A minibinder for the SUKH-3 domain containing protein of Nocardia cyriacigeorgica

Target sequence: MTNLSWPSQITAEVVTRAGWSPERKIDIQPWLDDLGSQGFSFSQYAIDVLTSFGGLRIPPQKIEGALYAGTEIEFDPMEVGDGMRERYVNIESRLGQRLSPLADCGGESSLLIAENGSILQDWSGGIRLLGKTFPDALDLAIRRHKWPVSVVEFGKDEE

Starting binder, 88 residues: MTEAEQIVERVYARLRAIGYEPVFSVEETIRNYFQVMRVQGGEEDKTDAELREMLEEKVKDPAFAAGFEALLEEQGKAAAEDLEAFRQ

Here is the predicted structure of the unmutated complex.
Amino acid sequence: MTNLSWPSQITAEVVTRAGWSPERKIDIQPWLDDLGSQGFSFSQYAIDVLTSFGGLRIPPQKIEGALYAGTEIEFDPMEVGDGMRERYVNIESRLGQRLSPLADCGGESSLLIAENGSILQDWSGGIRLLGKTFPDALDLAIRRHKWPVSVVEFGKDEE
Amino acid sequence: MTEAEQIVERVYARLRAIGYEPVFSVEETIRNYFQVMRVQGGEEDKTDAELREMLEEKVKDPAFAAGFEALLEEQGKAAAEDLEAFRQ
């Protein structure tokens, strides 16, 4: 992800403080092997994002202009995906998109990468769209300057 | 039901009338606004109970109540437009 353009200086500074750099590259093959054996498939975009951001933790950010509270974002696809394939098969069917695990958000929700590049958030009440690209989605997750988009609502008993 | 909750419910009724289910519950929207009061309003040392009382006093001012309603309406309508774009 050497050519990422961050939507805001705030997000560029936050990810840099968390240890990100354009040259960052980690070995994600153990994740690809394990989660792949469970039935997940990873687009090249998902591989690129995880190779760049995997293992990073972004603490909750106090941001002037935020409309809601933030969480820690931990880029640990095993935390998100391990044992969860059946859930995401069902969600993929509803969305028409393959999904791969991306990040845990404060133990309260999970981020997924859709095959079309969109970043989605799985929480108890449904699925939210955070952005059509990873930089846009991470900017929203950090700055919280607008509501995310509700794209699937689970039934009231699932809340 | 508090005055602030009534404002949220009115916005939500309009959003649902155009086919959009709001991403936050009424109570979550109120608690989200406590975050705004803490960070932007300088009320970081206040409890939720204190902030709830303060919000109820603020919405008695018609200008504040209108601004609060407008903020929620703007966020909800923008999300509804994005949902329509996502479905196409």

The site consists mainly of two target loops, one carrying Leu67, Tyr68 and Ala69, the other Lys146, Trp147, Pro148, Val149 and Ser150. Target strands add Leu129 and Val151. The starting binder meets this largely nonpolar surface chiefly with helices 2 and 4 and the loop after helix 1.

All structures and binding effects here are computed, not measured. Each round mutates the best design so far, called the reference, and is judged against it.

What consequence does p.Gln75Trp, in binder helix 4, have for binding? Predicted binding becomes much weaker. Gln75 lies against target Leu67, Lys146 and Trp147 and hydrogen-bonds to the Trp147 backbone. Tryptophan still touches Leu67 and Trp147 but loses Lys146 and the hydrogen bond, while binder Val23 parts from Trp147. A large ring seems a poor substitute for a well-placed amide.

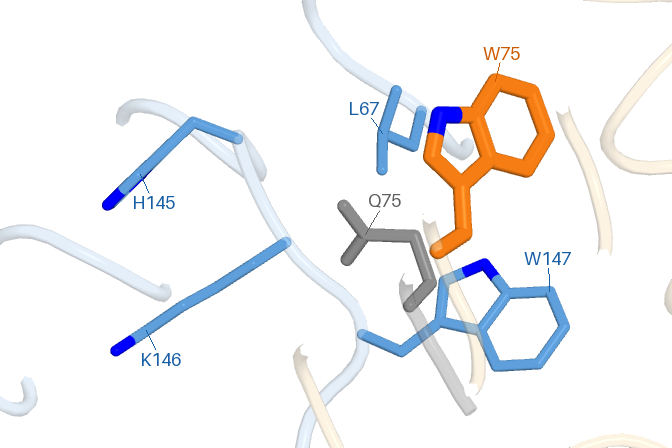
The p.Gln75Trp mutation, with the old side chain gray, the new one orange, and target Leu67, His145, Lys146 and Trp147 blue. Throughout, dashed lines are the polar contacts of just the one model drawn; the text goes by what most predictions agree on, which may be fewer bonds.

What is the predicted effect of p.Leu83Ile, further along helix 4? Negative, and strongly so. Both isomers touch target Val149 and Val151, but binder Tyr20 loses its hydrogen bond to the target Ser150 backbone, and binder Glu21 sits near the like charge of target Glu153. Isoleucine branches closer to the backbone, which may disturb how the helix sits.

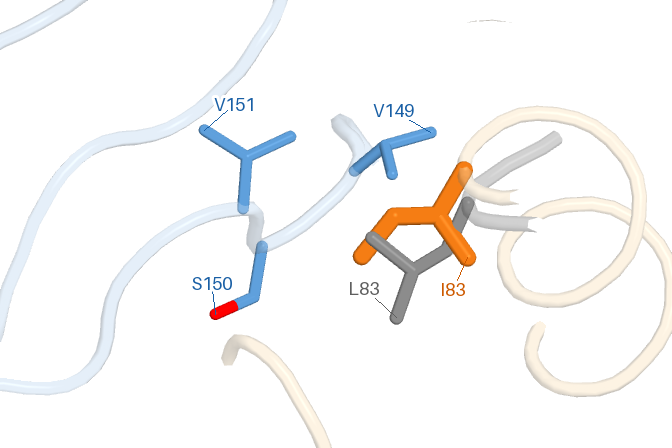
The p.Leu83Ile mutation beside target Val149, Ser150 and Val151.

Does p.Val23Met, in the loop after binder helix 1, improve complementarity at the interface? No, predicted binding worsens sharply. Valine nestles against target Arg128, Trp147, Pro148 and Ser150, whereas the methionine variant cannot be placed reliably. The longer side chain may not fit, though there is no trustworthy structure to confirm this.

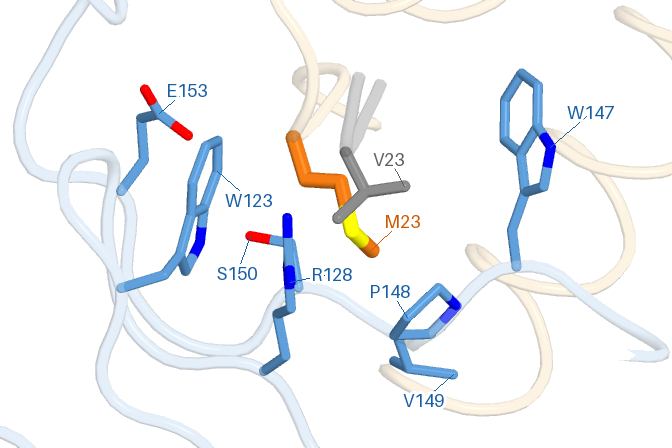
The p.Val23Met mutation with target residues including Arg128, Trp147, Pro148 and Ser150.

What does p.Phe34Leu, in helix 2, do to binding? It impairs predicted binding. Neither side chain has a stable contact with the target, yet binder Val39 loses touch with target Lys62. The effect is presumably indirect, perhaps through the binder's own packing.

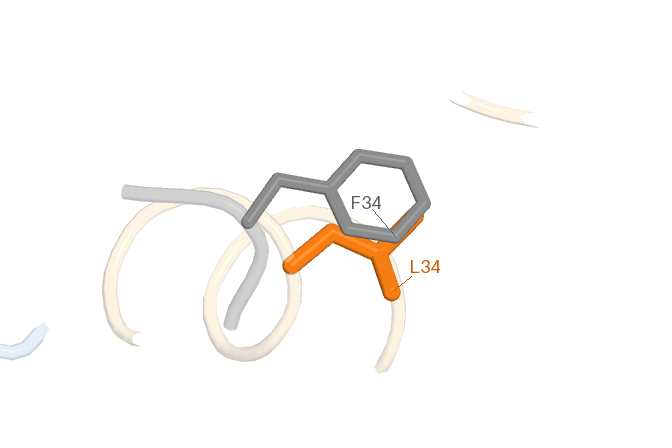
The p.Phe34Leu mutation, with no target residue near enough to draw.

At a best estimate, does p.Gln35Arg, also in helix 2, strengthen, weaken or preserve binding? It weakens it, by this prediction. Glutamine rests on target Ala69. Arginine instead touches target Tyr68 and hydrogen-bonds to the Ala66 backbone, but brings its positive charge near target Arg144. Target Lys62 also loses its contact with binder Val39 and its salt bridge with binder Glu44. Repulsion and these losses probably outweigh the new bond.

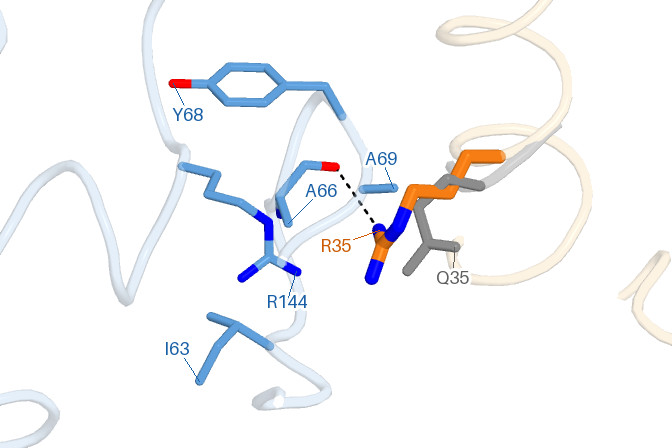
The p.Gln35Arg mutation with target Ala66, Tyr68, Ala69 and Arg144.

What consequence does p.Leu83His have for binding? Modelled binding becomes weaker. Histidine keeps the contact with target Val149 and adds a hydrogen bond to the Ser150 backbone, but gives up Val151. A polar ring appears less suited than leucine to this greasy patch.

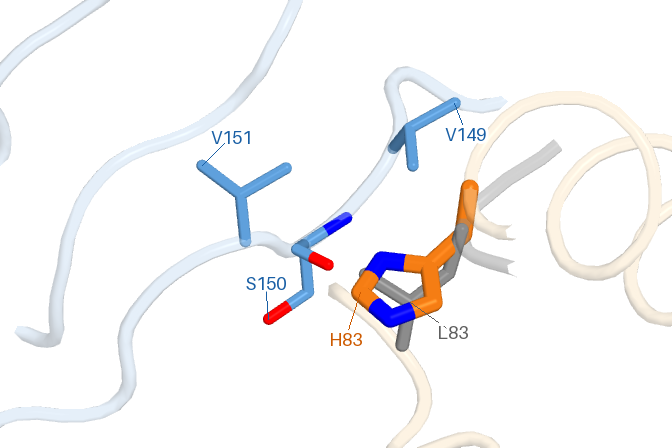
The p.Leu83His mutation beside target Val149, Ser150 and Val151.

What is the computed effect of p.Gln75Phe on binding? Negative. Like tryptophan, phenylalanine retains target Leu67 and Trp147 but loses Lys146 and the backbone hydrogen bond. The setback is smaller, but the shared pattern suggests that glutamine's polar tip matters.

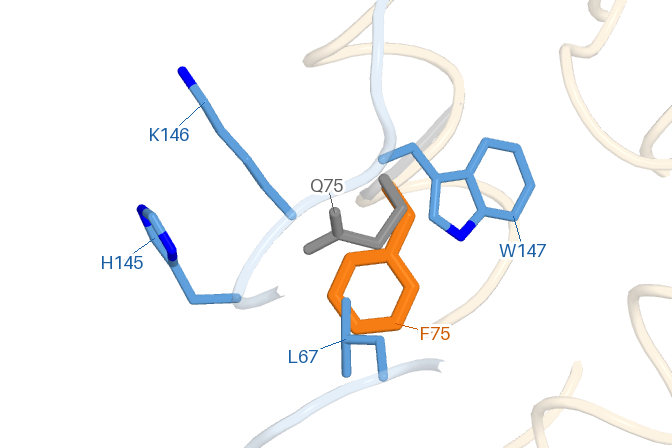
The p.Gln75Phe mutation with target Leu67, His145, Lys146 and Trp147.

Does p.Leu83Met improve the fit to the target? No, predicted binding is about the same, and the reference stays. Methionine touches target Val149 but not Val151, so losing Val151 is unlikely to explain the histidine result alone. A flexible, nonpolar side chain seems acceptable here.

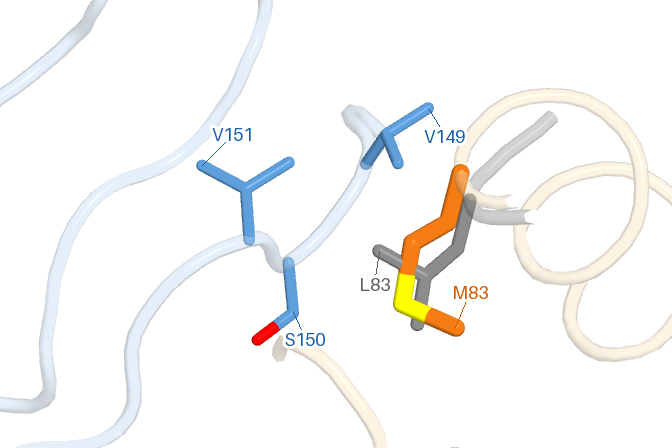
The p.Leu83Met mutation beside target Val149, Ser150 and Val151.

What do the loop mutations p.Glu21Tyr and p.Phe24Trp, together with p.Asn32Gln in helix 2, do to binding? They greatly impair it in the prediction. Binder Glu21 lies against target Glu153, whereas tyrosine only grazes that residue and Ser150. Binder Trp24 keeps phenylalanine's partners, target Tyr68, Trp147 and Pro148. Binder Gln32 stays on target Tyr68 and adds a hydrogen bond to the Ala69 backbone. Meanwhile, target Trp147 gains binder Leu72 and loses binder Val23. This round cannot assign the harm to any one mutation.

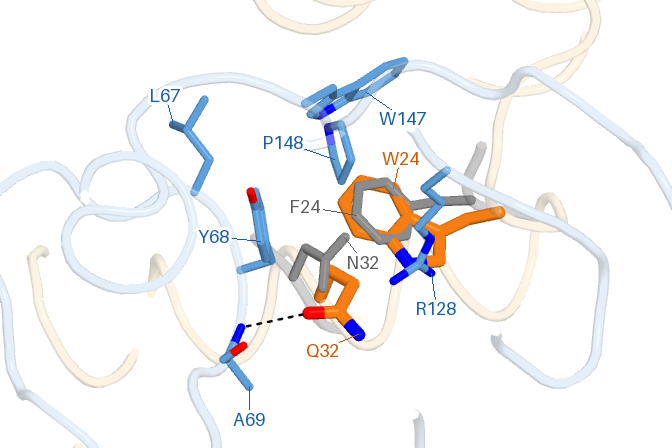
The p.Phe24Trp and p.Asn32Gln mutations with target residues including Tyr68, Ala69, Trp147 and Pro148.

Is p.Leu83Thr expected to strengthen, weaken or preserve binding? It weakens it considerably, by this estimate. Threonine keeps target Val149 but not Val151. Binder Leu15 and Ala79 now touch target Trp147, but binder Tyr20 and Gln75 lose their hydrogen bonds to the target backbone. Threonine shares isoleucine's branched beta carbon, suggesting that this shape sits poorly here.

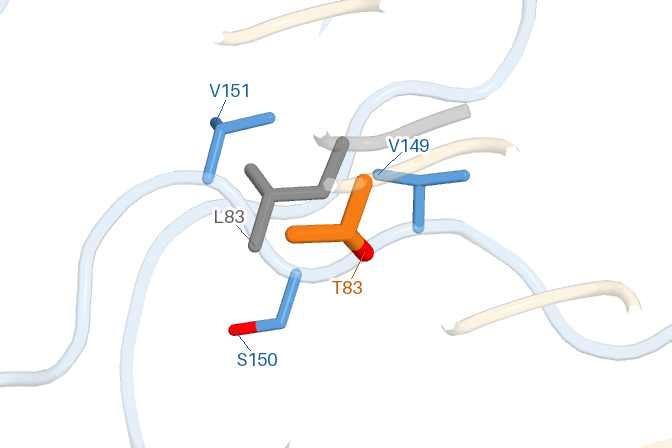
The p.Leu83Thr mutation beside target Val149, Ser150 and Val151.

What consequence does p.Asn32Thr have for binding? Computed binding becomes much weaker. Asparagine leans on target Tyr68, while the threonine variant finds no dependable placement. Beta branching may be unfavorable in helix 2, but there are no new contacts to test that idea against.

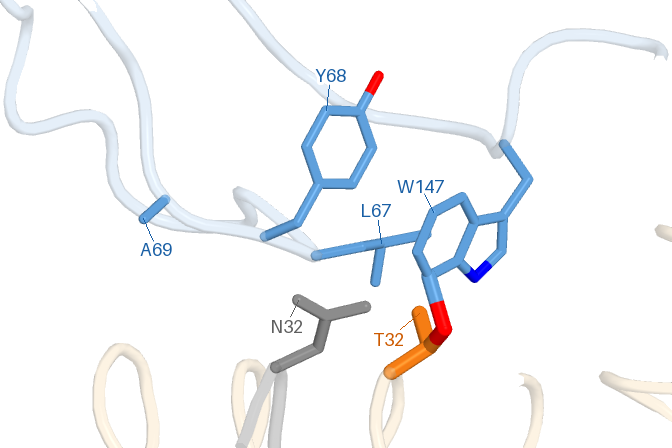
The p.Asn32Thr mutation with target Leu67, Tyr68, Ala69 and Trp147.

What is the predicted effect of p.Glu3Leu, near the start of helix 1? Positive, and this variant becomes the reference. Neither residue holds a contact with the target, so the interface does not explain the gain. An effect on the binder's own fold is one possibility.

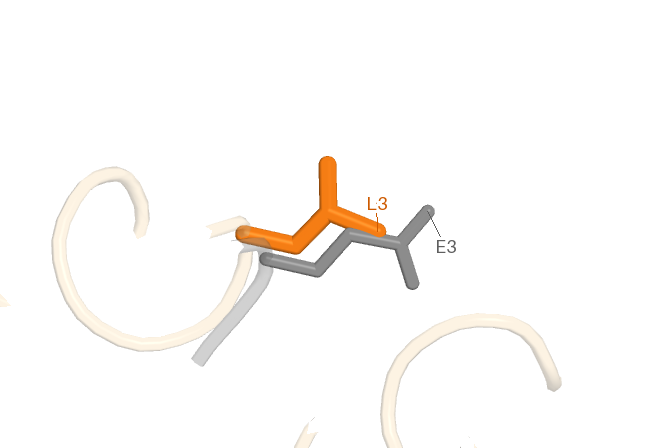
The p.Glu3Leu mutation, with no target residue close enough to show.

Does p.Phe24Val improve complementarity at the interface? Yes, modelled binding improves, and the mutation joins Leu3 in the reference. Phenylalanine touches target Tyr68, Trp147 and Pro148; valine has no lasting target contact, and the binder shifts position. Binder Asn32 and Val36 now meet target Trp147, and Val36 forms a backbone-to-backbone hydrogen bond with target Leu67. Binder Tyr12 leaves target Trp147, and binder Tyr20 leaves target Ser150. The gain probably comes from this new arrangement as a whole.

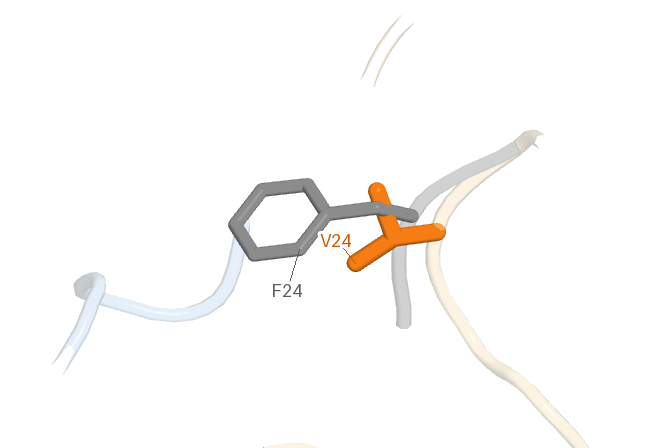
The p.Phe24Val mutation, with the old binder laid onto the new pose and no target residue near enough to draw.

What does p.Asn32Leu do to binding? It leaves predicted binding essentially unchanged, so the reference keeps asparagine. Both side chains rest against target Trp147, which suggests that the amide is dispensable in this pose. Threonine was tried before the shift, so the two rounds are not directly comparable.

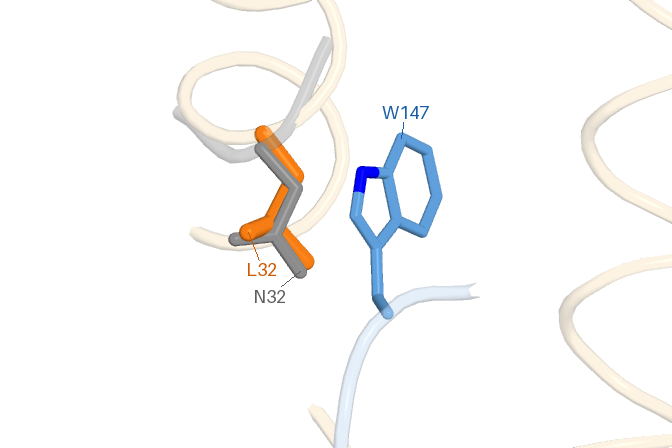
The p.Asn32Leu mutation beside target Trp147.

At a best estimate, does p.Phe86Glu, near the end of helix 4, strengthen, weaken or preserve binding? It weakens it severely, by this prediction. In the reference, the ring lies on a mostly hydrophobic patch of target Leu95, Ser118, Leu129 and Val151. With glutamate, no reliable complex emerges. Losing the ring and pressing a charge onto that patch are both likely to be costly.

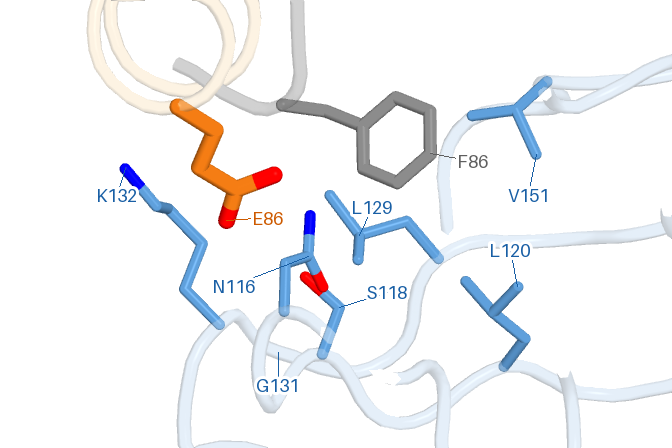
The p.Phe86Glu variant laid onto the earlier design's pose, with target residues including Ser118, Leu120, Leu129 and Val151.

What consequence do p.Ala17Glu in helix 1, p.Val24Phe in the loop and p.Ala63Glu in helix 4 have together? Predicted binding becomes stronger, and all three enter the reference. Binder positions 17 and 63 have no stable target contact before or after. Unlike valine, the restored Phe24 reaches target Trp147, Pro148 and Val149, while binder Val36 loses Trp147. The ring's packing is a plausible contributor, but its effect cannot be separated from that of the glutamates.

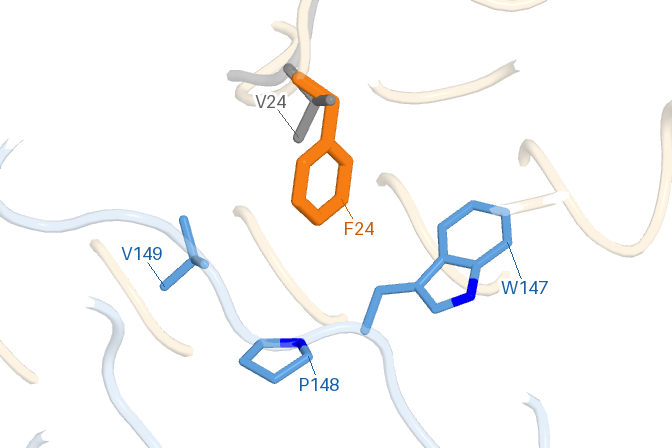
The p.Val24Phe mutation with target Trp147, Pro148 and Val149.

This reference is the best design overall, with a confidently modelled interface and predicted binding far better than at the start. It carries p.Glu3Leu, p.Ala17Glu and p.Ala63Glu, with position 24 back to phenylalanine. None of the retained mutations steadily touches the target, so their influence is presumably indirect.

Final binder sequence: MTLAEQIVERVYARLREIGYEPVFSVEETIRNYFQVMRVQGGEEDKTDAELREMLEEKVKDPEFAAGFEALLEEQGKAAAEDLEAFRQ

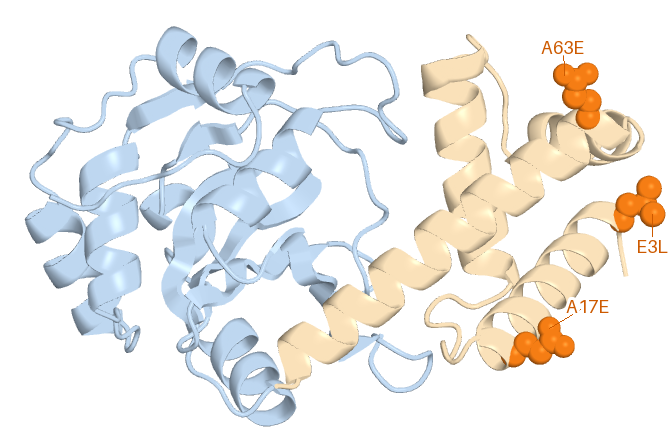
The whole final complex, with the target pale blue, the binder pale orange and side chains that differ from the start as orange spheres.

Against this target, the predictions favor nonpolar packing supported by hydrogen bonds to the target's loop backbone. On binder helix 4, that means glutamine at 75, bonding to target His145 and Trp147; leucine or methionine at 83, against target Val149; and phenylalanine at 86, over target Leu129 and Val151. In the final model, binder Asp82 adds a salt bridge to target Lys146, and binder Gln35, Val36, Val39 and Gln40 hold the target loop from Gly65 to Ala69. Binder Val23, Phe24 and Asn32 cover target Trp147 to Val149, although the preferred residue at 24 appears to depend on context, and leucine serves about as well at 32 in the shifted pose.

The predictions disfavor aromatic rings at binder position 75, beta-branched or polar residues at 83, glutamate at 86, methionine at 23, threonine at 32, leucine at 34, and arginine at 35, where it approaches target Arg144.